The starting design is a 122-residue nanobody, modelled against an archaeal DUF4258 domain-containing protein. Its CDR3 loop lies across the target's strands and reaches a neighbouring helix, with CDR2 alongside.

Target: MMITKHALLRMQQRGIDENMVSSAILNPDETNDSFGKRKLARKTIGDKTLEVVYIKEEDITVITVYWLEET

Starting nanobody: EVQLVESGGGLVQPGGSLTLSCAASGFTFSIYAMAWYRQAPGKKRELVAGISDGGETIYADSVKGRFTISRDNAKNSVYLQMNSLRAEDTAVYYCAAGLHISPRSLNAYDYWGQGTLVTVSS

Here is the predicted structure of the unmutated complex.
Amino acid sequence: MMITKHALLRMQQRGIDENMVSSAILNPDETNDSFGKRKLARKTIGDKTLEVVYIKEEDITVITVYWLEET
Amino acid sequence: EVQLVESGGGLVQPGGSLTLSCAASGFTFSIYAMAWYRQAPGKKRELVAGISDGGETIYADSVKGRFTISRDNAKNSVYLQMNSLRAEDTAVYYCAAGLHISPRSLNAYDYWGQGTLVTVSS
């Protein structure tokens, strides 16, 4: 699993660690496709839901991460 | 320094047309998805239209057939052509940039403009 410099910066800013990202990708609550080759993985961690945007080719590349807002 | 600067807002009559522009700087525009959001007084900020880095588009149902989003990577700009304007389109319109378009989460977007006001009134 490779994490882009952008995604690392967002993880630091948003209090998201690599274990949370790996957990969302490997054992997601929900997955969806996005534009192009991008994929979405969602996982509830505590009272928040993490969304991870990634590309899967030979390896997984994490593009960005954020916590979903409640509606 | 990243900037998104909206322009083209103003007062327009119902049935009229307006073109919004968003000029971007300080990031690699060509790899970003771009979106227009709007917020009317007392309402949540809502997705109006989005365009992927590859040119794929999405629209809110309320604007389909009336609004067109486009982008010009050479000018680092995204546009919203608004036709057949209605009073309900009155809002502050925001340009947003993200590596994904999320209709339900504002946290998906890395950068936001300050907004431009569109008022549709007779």

Numbering runs sequentially along each chain, with no antibody scheme. The binder's S52, E56, I58 and I101 gather around target F35, while its D110 pairs with target R10 and R14. All structures and binding changes here are computed predictions, not measurements.

## Step 1: D53I and H100L

Binder D53 forms a salt bridge with target R38, while binder H100 hydrogen-bonds to target S34 and rests against L40 and V53. The D53I/H100L variant is one to drop, predicted to bind worse. No reliable pose emerges. Losing polar partners may be the cost, though neither mutation is tested alone.

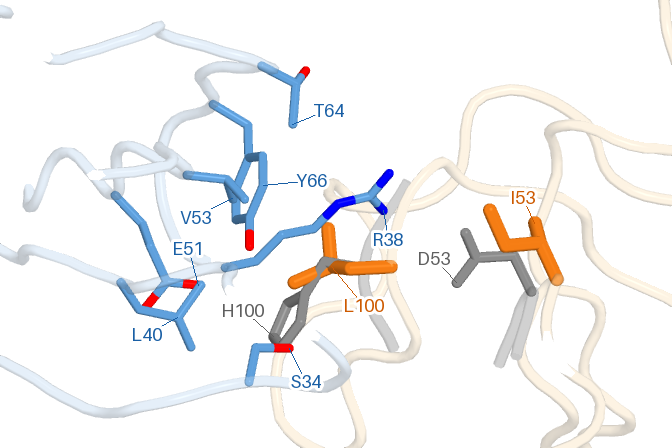
H100L and D53I near target S34, R38, L40 and V53, with old side chains gray, new ones orange and target residues blue. These views use one predicted model apiece and draw its polar contacts as dashes; the text goes by what most predictions agree on, which may be fewer bonds.

## Step 2: A33F and R104T

A33 in CDR1 makes no lasting contact, and R104 in CDR3 sits near target R42, another positive charge. Bottom line on A33F with R104T: improved predicted binding, and both carry forward.

The new phenylalanine lies against target F35 and R38, and the threonine hydrogen-bonds to R42. Added packing and relief from repulsion could each help, apparently outweighing the loss of binder D53's salt bridge and binder L106's packing against target E69.

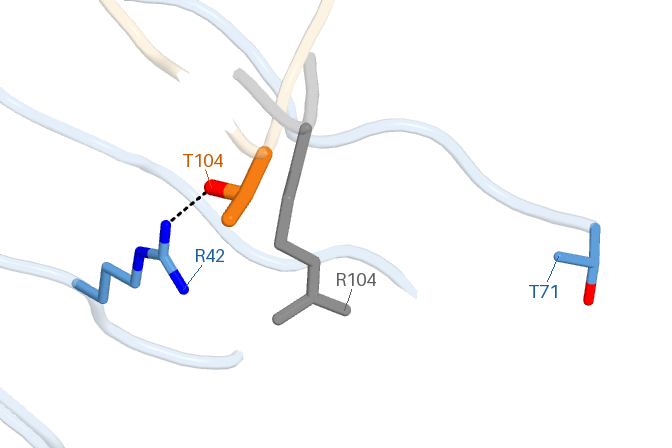
R104T beside target R42 and T71.

## Step 3: L99Y and S105I

In CDR3, L99 nestles against target H6, I63 and T64, its backbone bonded to R38. Binder S105 hydrogen-bonds to target E69. Carrying L99Y and S105I, the nanobody is expected to bind less well than the running best.

Tyrosine keeps only target H6 and I63, and isoleucine trades the hydrogen bond for contact with target Y66 and L68. Binder D53 regains its salt bridge, but its F33, I58 and H100 lose contacts, suggesting that the larger side chains shift the fit.

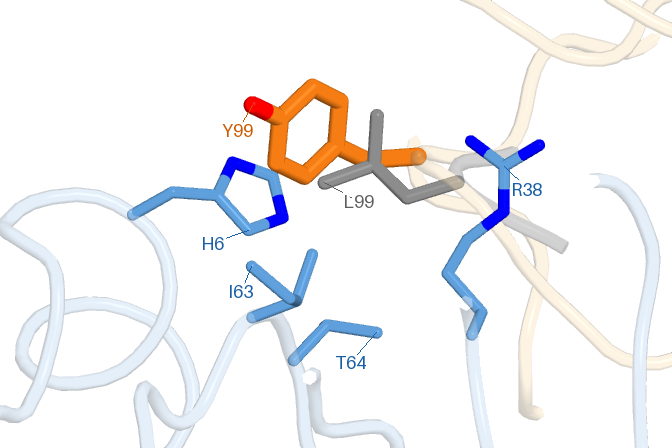
L99Y among target H6, R38, I63 and T64.

## Step 4: N107Q and Y111T

Binder N107 touches target Y66 and E69 and forms hydrogen bonds with W67's backbone and with E69. Binder Y111 grazes target R10. Predicted binding by the N107Q/Y111T variant trails that of the running best.

Q107 exchanges that network for a backbone bond to target R14, and T111 has no steady partner. Other CDR3 contacts form, but binder D110 loses its bridge to R14. Glutamine may be too long to reproduce asparagine's geometry.

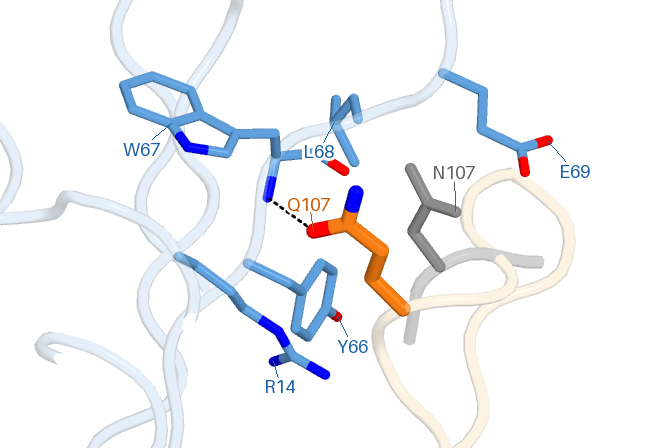
N107Q with target R14, Y66, W67 and E69.

## Step 5: I31W and L99N

I31 in CDR1 brushes target R38, while binder L99 occupies the target's H6, I63 and T64 patch. With I31W and L99N, predicted affinity is diminished versus the running best.

W31 makes a backbone bond to target R38, and N99 stays in place, hydrogen-bonding to target H6. Yet binder H100, N107 and D110 all lose packing. A polar amide may be a poor substitute for leucine on this partly greasy patch, although the tryptophan could also be responsible.

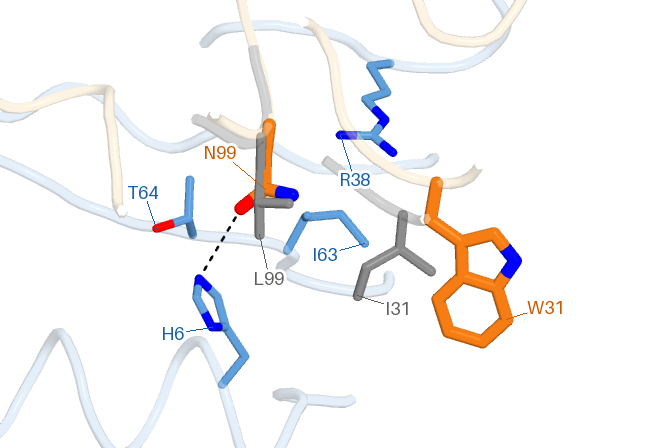
L99N and I31W near target H6, R38, I63 and T64.

## Step 6: E56M

E56 in CDR2 leans on target F35. The E56M variant is dropped, with weaker modelled binding. Methionine touches the same ring, so the contacts do not explain the loss.

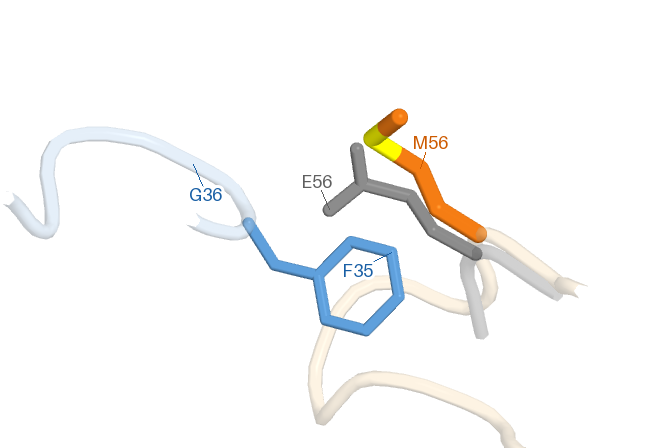
E56M beside target F35 and G36.

## Step 7: Y32F

Y32 in CDR1 lightly touches target H6 and R10, and Y32F removes its hydroxyl. The bottom line is about the same predicted binding, so tyrosine stays. Phenylalanine still skims H6, suggesting that the hydroxyl contributes little in this design.

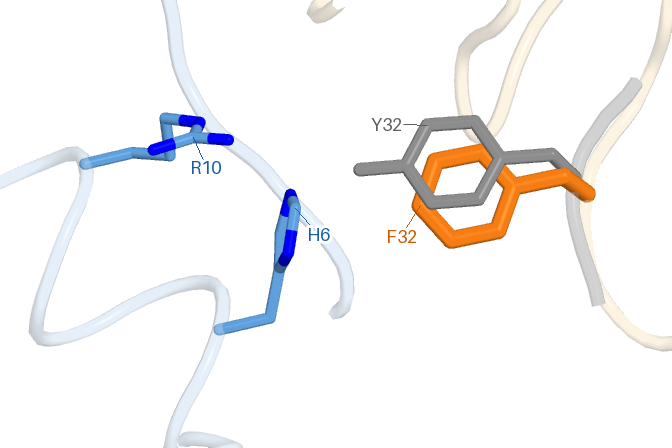
Y32F near target H6 and R10.

## Step 8: I101V and Y111E

Binder I101 presses against target F35, and binder Y111 just reaches target R10. Carrying I101V and Y111E, the nanobody is severely impaired in predicted binding. It has no dependable pose to inspect. Valine may cover F35 less well, or replacing an aromatic ring with a charge may unsettle the base of CDR3.

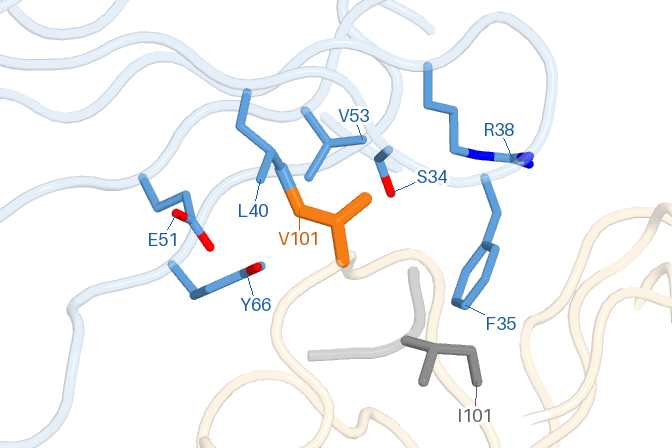
I101V with target S34, F35, R38 and nearby residues.

## Step 9: S52Y

The small S52 in CDR2 sits against target F35. Computed binding by the S52Y variant falls far behind the running best, and its placement is uncertain. With several binder side chains already around F35, there is probably little room for tyrosine.

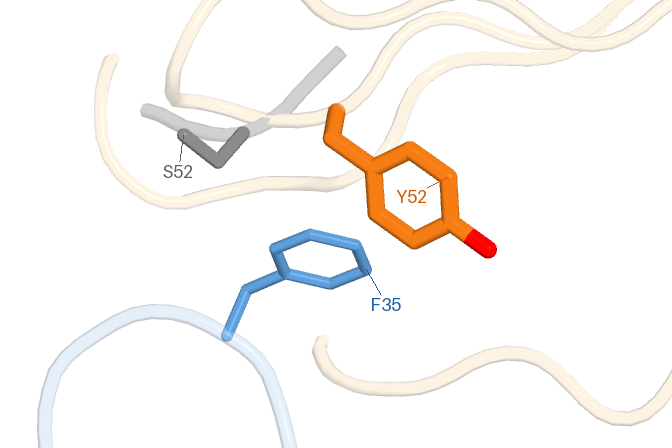
S52Y beside target F35.

## Step 10: S105M

Binder S105 hydrogen-bonds to target E69. With S105M, expected affinity is greatly diminished, and no trustworthy complex results. Methionine, like the earlier isoleucine, is larger and lacks a hydroxyl, so this position may need a small polar residue.

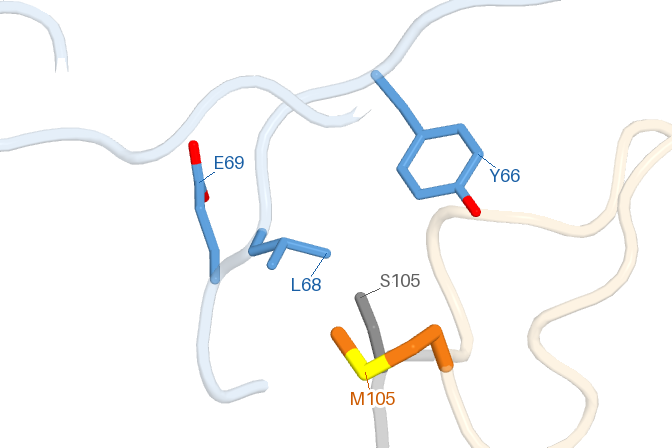
S105M near target Y66, L68 and E69.

## Step 11: A108Y

Binder A108 rests against target Y66. The A108Y variant is a clear drop, predicted to bind far worse. The pose is unresolved, but a plausible reading is that alanine lets CDR3 approach closely where tyrosine would hold it away.

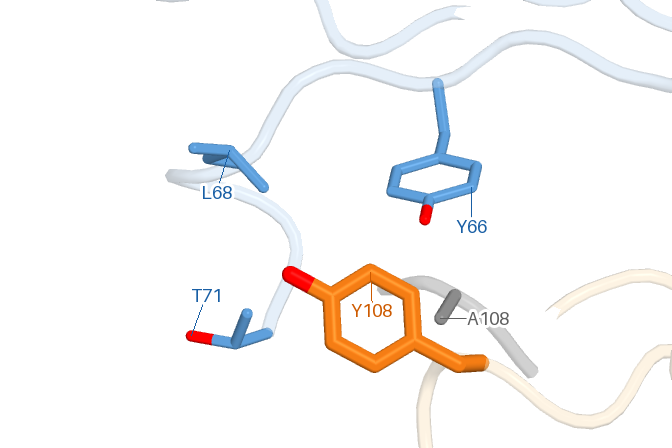
A108Y with target Y66, L68 and T71.

## Step 12: D110Q

Binder D110 hydrogen-bonds to target H6 and forms salt bridges with R10 and R14. Bottom line on D110Q: much poorer predicted binding, with no reliable pose. Glutamine can hydrogen-bond but is neutral, and this arginine-bearing helix probably needs a negative partner.

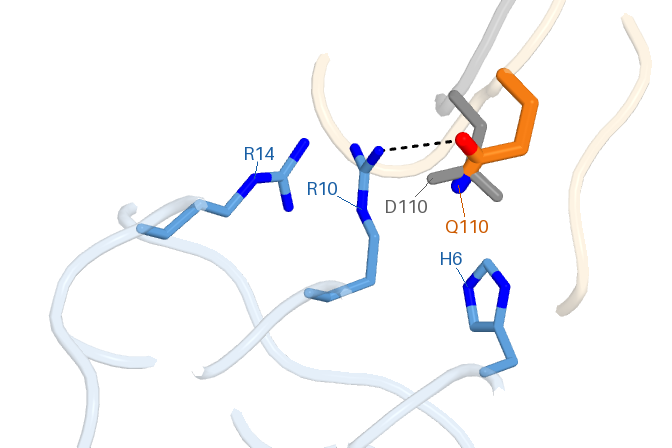
D110Q beside target H6, R10 and R14.

## Step 13: I101F and N107M

Binder I101 contacts target F35, while binder N107 engages target Y66, W67 and E69. Carrying I101F and N107M, the design is predicted to bind more weakly than the running best.

F101 still meets target F35, but M107 only skims its surroundings. Binder D110 also loses its packing on target R10 and its bridge to R14. The missing asparagine bonds are a likely cause, though the pair leaves that unproven.

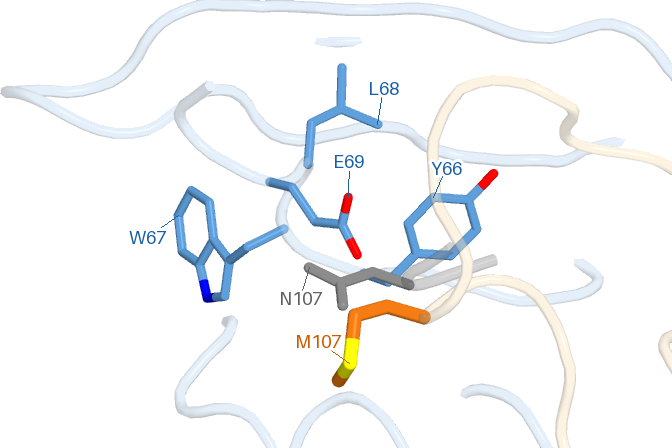
N107M near target Y66, W67, L68 and E69.

## Step 14: N107Y

This time binder N107, with its bonds to target W67 and E69, changes alone. Modelled binding by the N107Y variant trails the running best by a wide margin. No convincing pose appears, consistent with a site that depends on asparagine's compact amide.

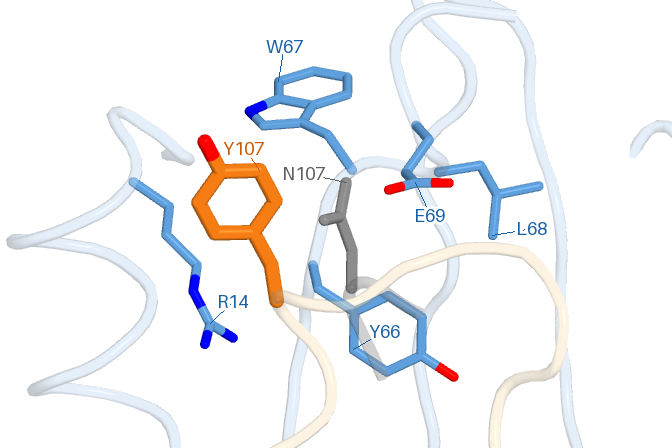
N107Y with target R14, Y66, W67 and E69.

## Step 15: L99M

Binder L99 lies against target H6, I63 and T64 and bonds through its backbone to R38. With L99M, predicted affinity improves over the running best, and the mutation joins A33F and R104T.

Methionine preserves all those contacts. In CDR2, D53 regains its bridge to target R38, and E56 bonds to the backbone of target G36. A flexible, unbranched nonpolar chain may let the binder settle in a way that leucine, tyrosine and asparagine do not.

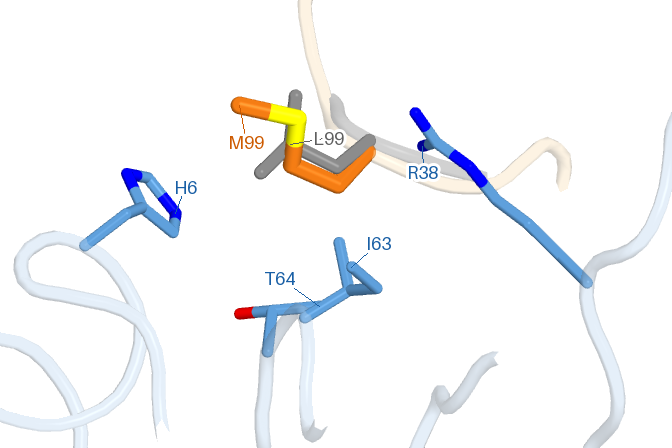
L99M among target H6, R38, I63 and T64.

## Step 16: N107Y and Y111E

Binder N107 retains its network with target Y66, W67 and E69, and binder Y111 now hydrogen-bonds to target R10. The N107Y/Y111E variant is dropped, with far worse predicted binding.

Y107 lies along target L68, E69 and E70, bonding to E70's backbone, while binder S105 and L106 lose their bonds to E69. Binder E111 finds no stable partner despite its negative charge. The ring at 107 seems to disturb the neighbouring loop, and the lost R10 bond may add to the cost.

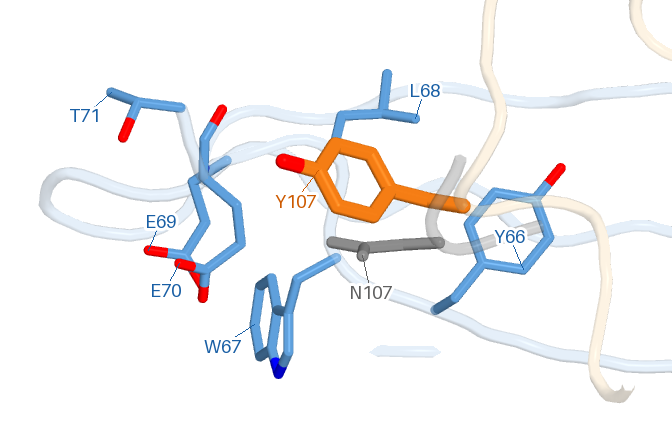
N107Y alongside target residues Y66 through T71.

## Step 17: I58L

I58 in CDR2 touches target F35, and I58L moves its side-chain branch outward by one carbon. The bottom line is improved predicted binding, so it carries forward.

Leucine still touches F35, while binder H100 gains packing against target S34 and loses it against V53. Leucine's shape may suit the ring better, but the contacts give no clear explanation.

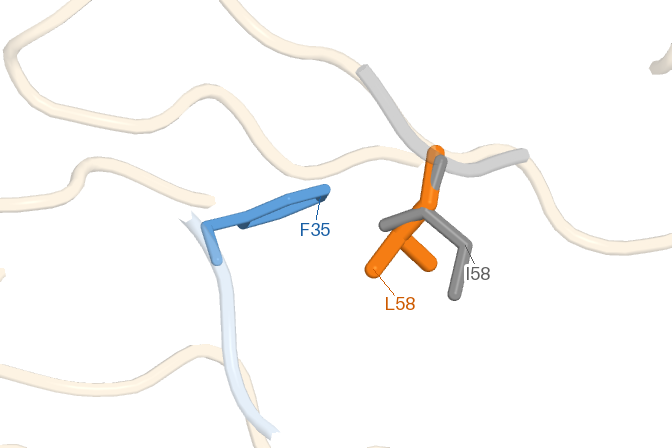
I58L beside target F35.

## Step 18: S52L

Binder S52 remains next to target F35. Carrying S52L, the nanobody is expected to bind worse than the running best.

Leucine reaches F35, but binder F33 and E56 lose contact with it, and E56 also loses its bond to target G36. Binder H100 regains target V53. As with tyrosine, extra bulk here probably crowds out useful neighbours.

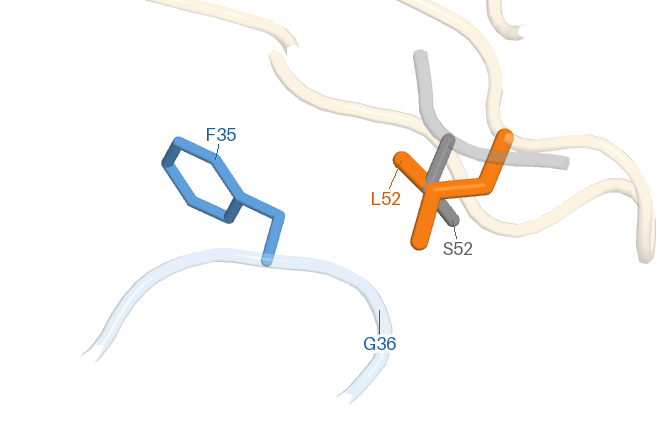
S52L near target F35 and G36.

## The final design

The overall best carries A33F, I58L, L99M and R104T, and is predicted to bind far better than the start, with a confidently modelled interface.

Final nanobody: EVQLVESGGGLVQPGGSLTLSCAASGFTFSIYFMAWYRQAPGKKRELVAGISDGGETLYADSVKGRFTISRDNAKNSVYLQMNSLRAEDTAVYYCAAGMHISPTSLNAYDYWGQGTLVTVSS

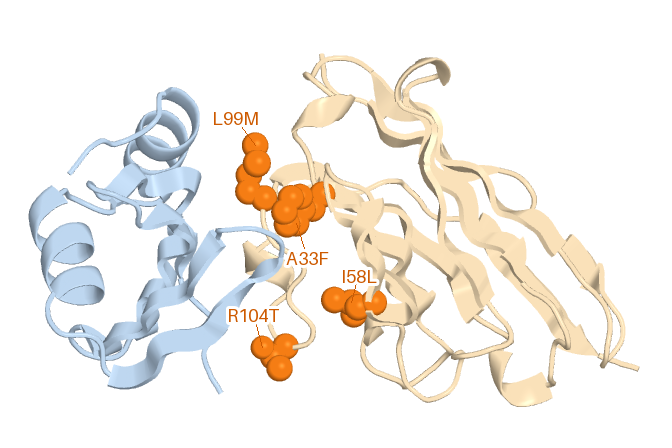
The final complex, with the target pale blue, the binder pale orange and side chains that differ from the start as orange spheres.

## What this target wants

Around target F35, the predictions favor a close-fitting cluster of binder residues: a small serine at 52, glutamate at 56, leucine at 58 and isoleucine at 101. They also favor phenylalanine at 33 together with neutral threonine at 104, although those mutations are never separated and T104 makes no steady contact in the final model.

In CDR3, the predictions favor flexible, nonpolar M99 against target H6, I63 and T64, and negative D110 facing target R10 and R14. Binder H100 supplies a hydrogen bond to target S34, and binder Y32 and Y111 do the same for target R10. Along the target's Y66 to E69 stretch, compact binder residues fare best, with S105 and N107 providing hydrogen bonds and A108 close packing.

The changes to avoid, on these predictions, are added bulk at binder positions 52, 105, 107 and 108, removal of the charge at 110, and swapping hydrogen-bonding side chains for greasy ones where they already have a firm partner.